Biochemist: The target is a MYND-type domain-containing protein from Panagrolaimus, possibly just one domain of it: MLRKSSSETVQNVPHKPAPPNWPLTKTKKITGRDMDPTKDKVYNGCLLNGRIIDWAFLMSSIATNIEDENGQIHRFVINKWPLPSLRDFAILEAVKVFRPNVKTSIINPYHRKARDGYNTIRVEGPEYVKLDTSMIDEQCHVCGKEGKALPSCSQCKMALYCSKECQTFDWTEFNHKGICKYLKMFSQLI

The starting design is a 66-residue minibinder: MSEEAQKLRKFYFVLIFLFEKILPVAINDGSDKEIKENFETFERQLEFFKRQVKKKGLEEELKDLL

Modelled complex:
Amino acid sequence: MLRKSSSETVQNVPHKPAPPNWPLTKTKKITGRDMDPTKDKVYNGCLLNGRIIDWAFLMSSIATNIEDENGQIHRFVINKWPLPSLRDFAILEAVKVFRPNVKTSIINPYHRKARDGYNTIRVEGPEYVKLDTSMIDEQCHVCGKEGKALPSCSQCKMALYCSKECQTFDWTEFNHKGICKYLKMFSQLI
Amino acid sequence: MSEEAQKLRKFYFVLIFLFEKILPVAINDGSDKEIKENFETFERQLEFFKRQVKKKGLEEELKDLL
């Protein structure tokens, strides 16, 4: 006697995260180790902490990369970023806060696989993210090693490195080579 | 070139660069509405740039971008 197995219909679960509950009273800290890379899922009640390790690109969406507390790298996308004013080049001010060594706390992160196959941590608005800029000038952009007066890239003067090994890694693996000229222009605007 | 024109010129190229970098991400990760919102923001930023050039009388210095 055969029964049709309904292997669980992959639920068309609403992918809307629960409202944020800042300041946090109880959340479960997670990293990418706790996430299933094969499933689109909102991790409600969870907190993903990370460090921005790449320069952000934005219009109304923001894209960058973060390294979580387990050292795993995630593409990070914020949607519906409000530009409160188009006066005074407000887009540049948003880029200043989404830069390497800014720490992120992401509540109720939404893990999904994008159309290009990349696993992405997504949030639907800025209310799910807290930023801490206190370490911007005190960490290597690549490895996070703390230091005062870390050397910078001589061309753009914005990226900080503890060693030439980290600088070389950023040049090739994080494509500093492809963005250095534009970072120089950023530095001259701000 | 004047300092104001140099600043606007750098802003223009930064704006183009930002849009070129975000657009593939928006296409691959975003809804049709989110893609449209990124395009609309870019268009408004370009229009703001053009208005600033005119307001400051910098059309001749920046004519290659207009």
């Amino acid at each position: 006697m055969l029964r049709k197995s309904s292997s669980e219909t992959v639920q068309n679960v609403p992918h809307k995260p629960a409202p944020p509950n800042w300041p946090l009273t109880k959340t479960k800290k997670i990293t990418g180790r706790d996430m299933d890379p094969t499933k689109d899922k909102v991790y409600n009640g969870c907190l993903l902490n990370g460090r921005i390790i790449d320069w952000a690109f934005l219009m109304s969406s923001i894209a960058t990369n973060i390294e979580d507390e387990n050292g795993q790298i995630h593409r990070f996308v914020i949607n519906k970023w409000p530009l409160p004013s188009l006066r005074d080049f407000a887009i540049l001010e948003a880029v200043k806060v989404f830069r390497p060594n800014v720490k992120t706390s992401i509540i109720n992160p939404y893990h999904r696989k994008a159309r290009d196959g990349y696993n992405t941590i997504r949030v639907e608005g800025p209310e799910y993210v807290k930023l801490d800029t206190s370490m911007i000038d005190e960490q290597c952009h690549v490895c996070g090693k703390e230091g005062k007066a870390l050397p910078s890239c001589s061309q753009c003067k914005m990226a900080l490195y503890c060693s030439k090994e980290c600088q070389t890694f950023d040049w090739t693996e994080f494509n500093h080579k492809g963005i250095c000229k534009y970072l120089k222009m950023f530095s001259q605007l701000i | 070139m004047s300092e104001e024109a140099q600043k606007l010129r750098k802003f223009y190229f930064v704006l183009i660069f930002l849009f070129e970098k975000i657009l593939p991400v928006a296409i691959n990760d975003g809804s049709d509405k989110e893609i449209k919102e990124n395009f609309e923001t870019f268009e408004r930023q370009l229009e703001f740039f053009k208005r600033q050039v005119k307001k400051k009388g910098l059309e001749e210095e920046l004519k290659d971008l207009l």

How does it sit?

Structural biologist: Every structure and outcome here is computed by comparing predicted interfaces, and none is measured. The binder uses two helices. The first lays F11, V14, F17 and L18 across a hydrophobic target surface that includes F57, F89, I91 and F186, while its far end hydrogen-bonds to the target's R115. The second runs past the target's M59, S60 and S61 toward L86. The binder residues we discuss are all numbered below 50, and the target's above.

Biochemist: What does the first mutation, L8R, do?

Structural biologist: It is expected to hurt badly. The binder's L8 rests against the target's F89, and with arginine the prediction no longer places the binder reliably. A charged side chain probably suits that nonpolar contact poorly.

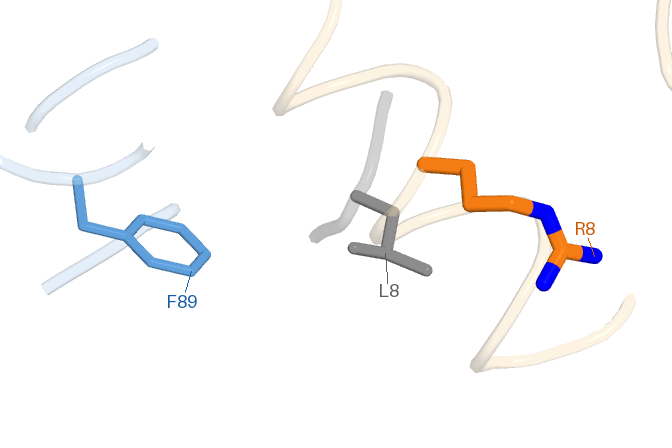
L8R beside the target's F89, with the old side chain gray, the new one orange and target residues blue. Only one of the repeated predictions is pictured each time, with dashes for its possible hydrogen bonds; only those that persist from model to model count as bonds in the text.

Biochemist: What about F11D, L15M and Q45D together?

Structural biologist: They are expected to hurt severely. F11 gives up the target's F89, I91 and L92, and its replacement sits near the like-charged D88. M15 loses steady contact with M59, while D45 trades I91 for a salt bridge to R87. Putting charge in a hydrophobic patch is a plausible cause, but the mutations aren't separated.

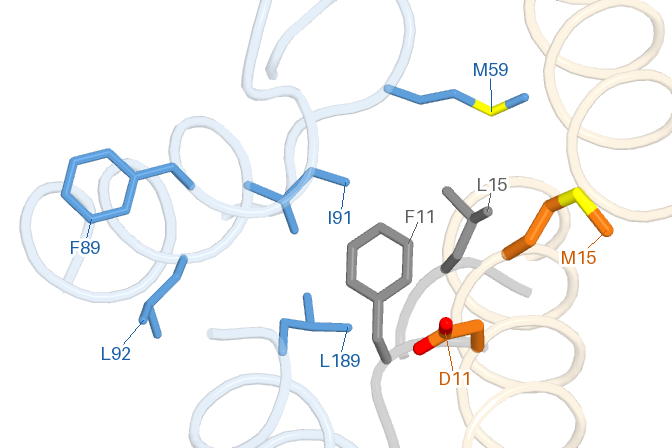
F11D and L15M with the target's M59, F89, I91 and L92.

Biochemist: And Q45N?

Structural biologist: It should make little difference. The shorter amide still reaches the target's I91, so the extra length seems unnecessary. The starting design remains the running best.

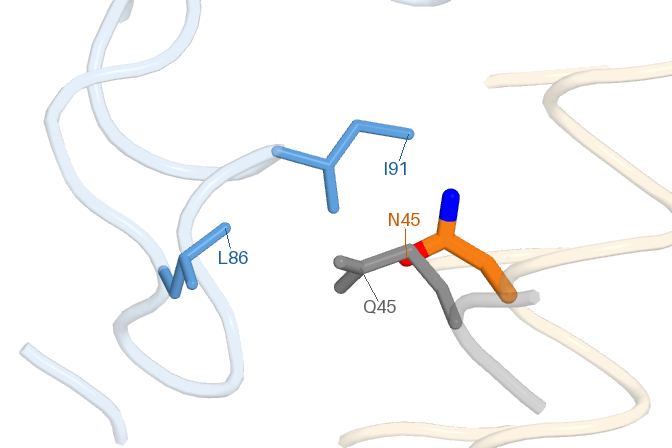
Q45N near the target's L86 and I91.

Biochemist: How does L15Y fare?

Structural biologist: This one is expected to hurt a great deal. Leucine touches the target's M59, whereas tyrosine lies against I91. The binder's L18 loses I91, and K10 and F13 lose M185, although V14 gains L92. The bulky ring may shift how the whole helix sits.

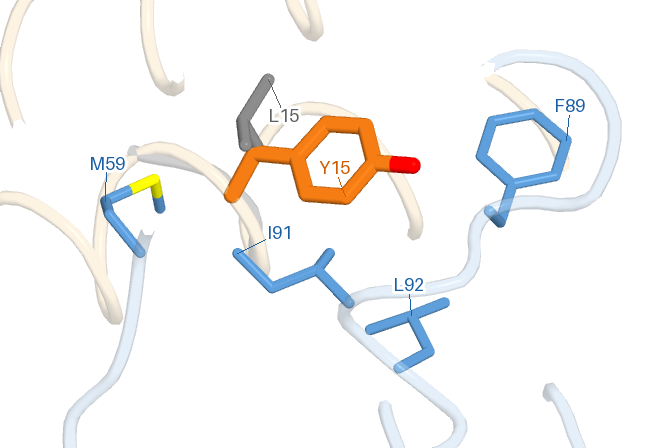
L15Y among the target's M59, F89, I91 and L92.

Biochemist: What happens with F11G?

Structural biologist: It is expected to hurt. The ring that covers the target's F89, I91 and L92 is gone, and glycine only grazes F89 and L189. Lost hydrophobic burial is the likely reason, and glycine also tends to destabilize helices.

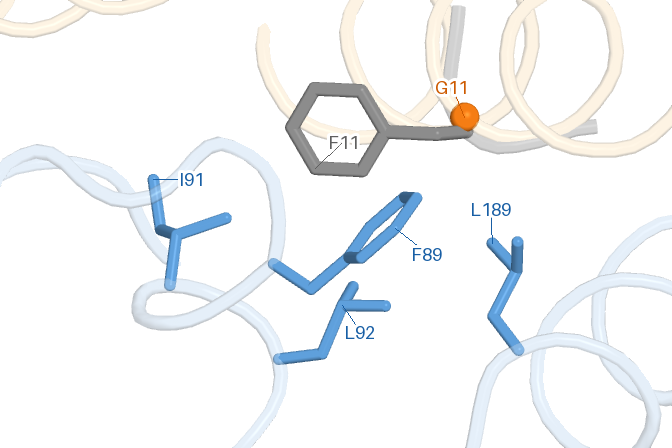
F11G with the target's F89, I91, L92 and L189.

Biochemist: The next step combines L18A, F42P and F48M.

Structural biologist: The combination is expected to hurt greatly, and no dependable binding arrangement emerges. Beforehand, L18 nestles among the target's F57, I91, V95 and F186, F42 touches M59, and F48 meets L86, R87 and F89. Alanine could leave a cavity and proline could kink the second helix, but the blame can't be assigned.

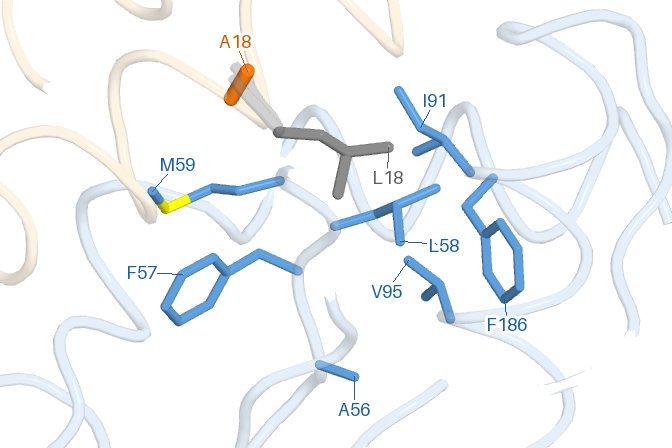
L18A amid the target's F57, M59, I91, V95 and F186.

Biochemist: And F11V, F17I and I22P?

Structural biologist: These are also expected to hurt heavily, leaving the binder's placement uncertain. Smaller side chains replace the rings of F11, beside the target's F89, and F17, beside F57, I179 and Y182. Proline enters the helix where I22 meets the stretch from F57 to A63. Lost packing, a distorted backbone or both could be responsible.

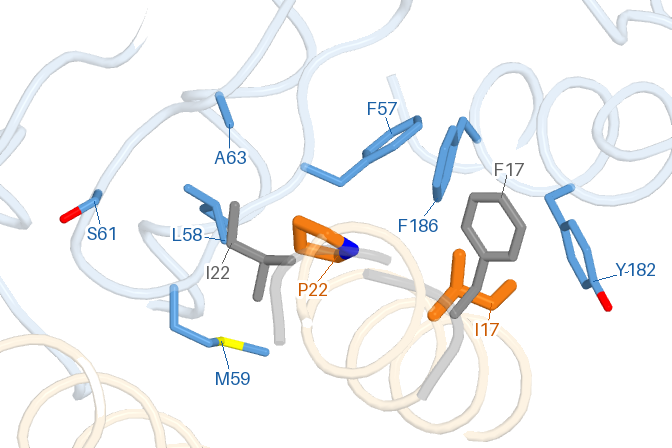
I22P and F17I with the target's F57, M59, A63, Y182 and F186.

Biochemist: What does N38F do?

Structural biologist: It is expected to help, and this becomes the running best. The asparagine hydrogen-bonds to the target's S60 and S61 and touches M59. Phenylalanine keeps only M59, while the binder's T41 gains S60 and V14 gains L92. Some other contacts fade, including F11's with I91. Those hydrogen bonds appear dispensable, though the contacts don't clearly explain the gain.

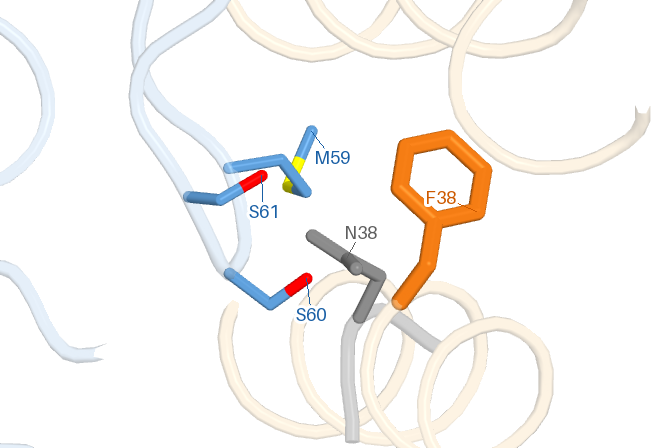
N38F beside the target's M59, S60 and S61.

Biochemist: On that design, what about L18I, F38Q and T41V?

Structural biologist: Together they are expected to help, and all three carry forward into the new running best. I18 keeps the target's F57 and F186 and exchanges I91 for M59. Q38 restores hydrogen bonds to S60 and S61. V41, with a methyl in place of threonine's hydroxyl, adds L83 to its contacts with M59 and S60. The binder's F19 also picks up M59, and R44 picks up L86. Closer nonpolar packing around M59 may contribute, but no single mutation can take the credit.

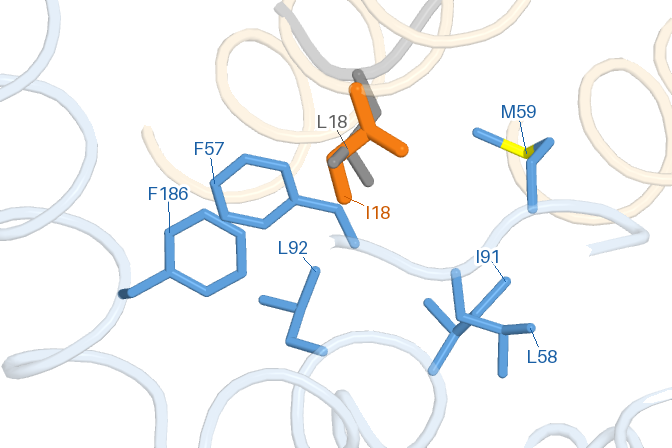
L18I among the target's F57, M59, I91, L92 and F186.

Biochemist: Next come F11Y, F17Y and F48D.

Structural biologist: That set is expected to hurt. Y11 keeps the target's F89 but swaps L92 for I91 and L189. Y17 loses F186, and D48 retains L86 while losing R87 and D88. All three add polarity where phenylalanine lay against the target, which may be the shared cost.

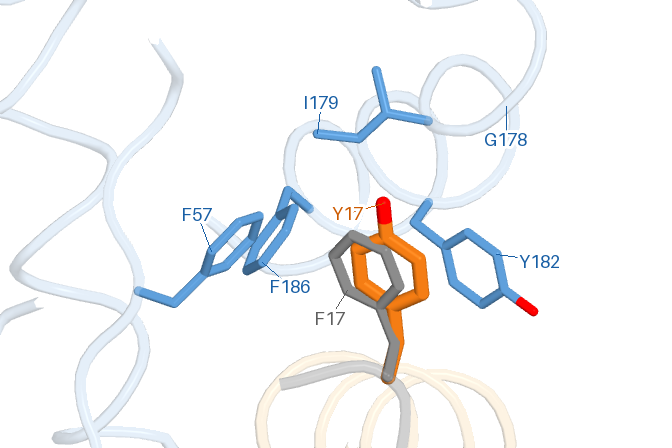
F17Y with the target's F57, I179, Y182 and F186.

Biochemist: And F17R alone?

Structural biologist: Expect it to hurt a lot. Phenylalanine fits among the target's F57, I179, Y182 and F186. Arginine keeps only Y182 of these and hydrogen-bonds to the backbone of G178. That bond seems poor compensation for taking a nonpolar ring out of a largely aromatic pocket.

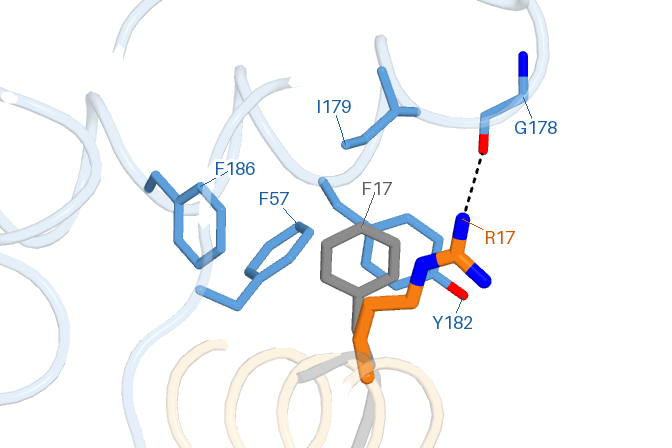
F17R with the target's F57, G178, I179, Y182 and F186.

Biochemist: How about K10L, D29T and Q45N?

Structural biologist: Their net effect is expected to be negligible. L10 keeps the target's M185, Q188 and L189 but loses the hydrogen bond to Q188. T29 gives up salt bridges to R112 and R122, retaining contact with T120 and a backbone hydrogen bond to R122. N45 still touches I91. The lost polar contacts may be worth little, unless the effects cancel. The running best stands.

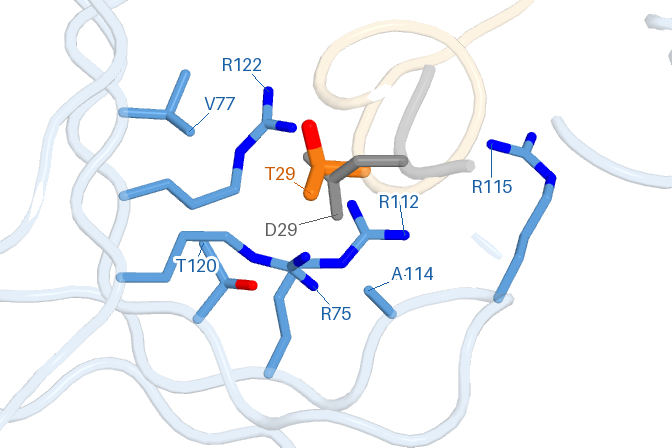
D29T near the target's R112, A114, T120 and R122.

Biochemist: What does Q38H do?

Structural biologist: It is predicted to leave things about level. Histidine also hydrogen-bonds to the target's S60 and S61, though the bond to the S60 backbone goes. It seems an adequate substitute for glutamine beside these serines, and it isn't kept.

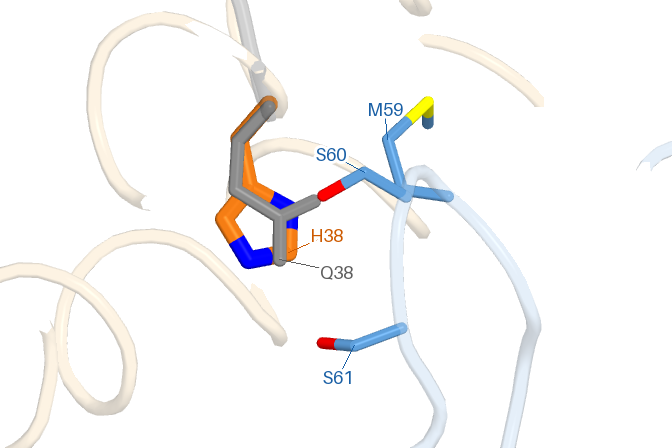
Q38H beside the target's M59, S60 and S61.

Biochemist: And I22G, Q38F and Q45Y in one step?

Structural biologist: Overall they are expected to neither help nor hurt. G22 lets go of the target's M59 and A63, and F38 trades the serine hydrogen bonds for M59. Y45 keeps I91, adds L86 and hydrogen-bonds to the backbone of P84. Its gains might offset losses elsewhere, so this doesn't show that glycine is harmless. None carries forward.

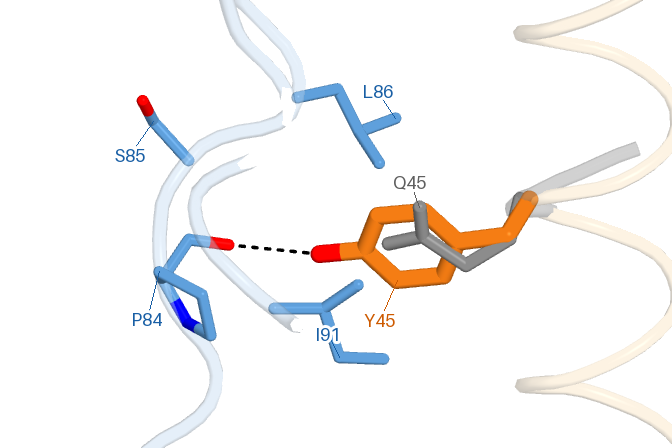
Q45Y with the target's P84, S85, L86 and I91.

Biochemist: What about F42Y?

Structural biologist: No real change is expected. Either ring leans on the target's M59, and the added hydroxyl finds no target partner, which may be why it adds nothing.

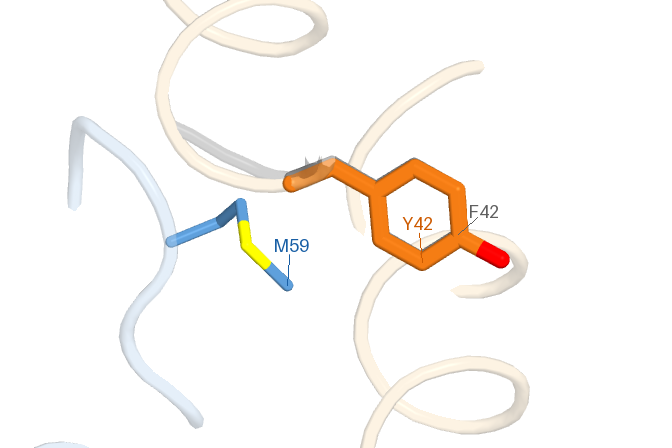
F42Y against the target's M59.

Biochemist: And F48H?

Structural biologist: That should be roughly neutral. Histidine keeps the target's L86 and R87 and hydrogen-bonds to the backbone of D88. This partly charged loop appears to accept a more polar ring.

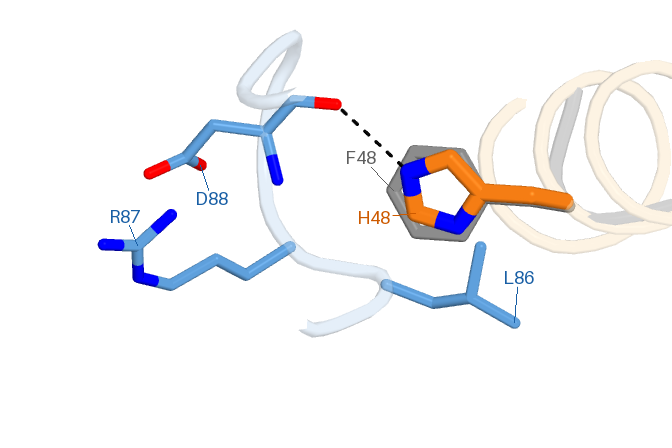
F48H with the target's L86, R87 and D88.

Biochemist: How does F13A turn out?

Structural biologist: It is expected to have little effect. In the running best, F13 only brushes the target's Y182 and M185, and alanine still reaches M185. The ring apparently contributes little.

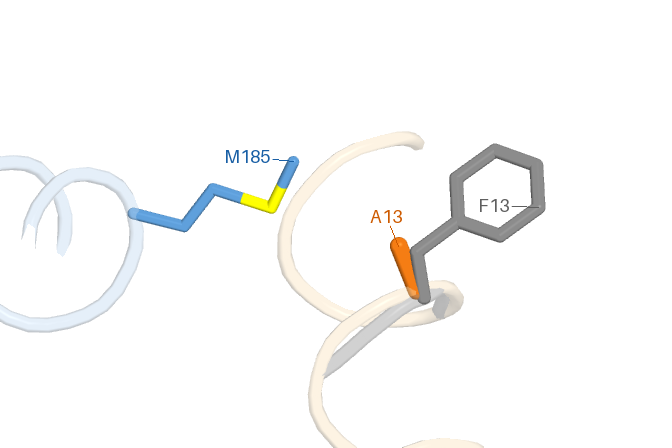
F13A beside the target's M185.

Biochemist: So which design is best overall?

Structural biologist: The one carrying L18I, N38Q and T41V, with position 38 reached by way of phenylalanine. It is predicted to be far better than the start, with a confidently modelled interface: MSEEAQKLRKFYFVLIFIFEKILPVAINDGSDKEIKEQFEVFERQLEFFKRQVKKKGLEEELKDLL

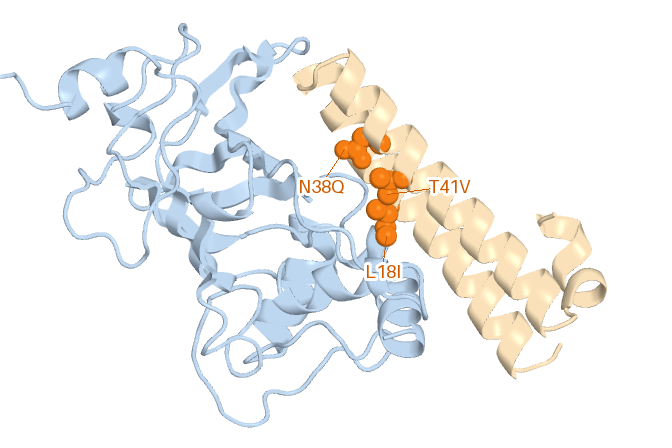
The whole final complex, with the target pale blue, the binder pale orange and side chains that differ from the start as orange spheres.

Biochemist: What does this target want from a binder?

Structural biologist: The predictions chiefly favor a hydrophobic face on the binder's first helix. That means leucine at 8 and phenylalanine at 11 against the target's F89, and phenylalanine at 17 among F57, I179, Y182 and F186. V14, never varied, lies between them. Isoleucine at 18 and valine at 41, both touching the target's M59, are favored as part of a set with glutamine at 38.

Position 38 accepts glutamine or histidine beside the target's serines, and phenylalanine also beats the original asparagine. Binder residues 27 to 30 hydrogen-bond around the target's R115 and R122 in the final model, though the salt bridges from D29 may be optional. There is latitude for alanine at 13, tyrosine at 42, asparagine at 45 and histidine at 48.

The predictions disfavor arginine at 8 or 17, glycine at 11 and tyrosine at 15. Aspartate at 11 and proline in either helix are also best avoided, although those appear only in combination with other mutations.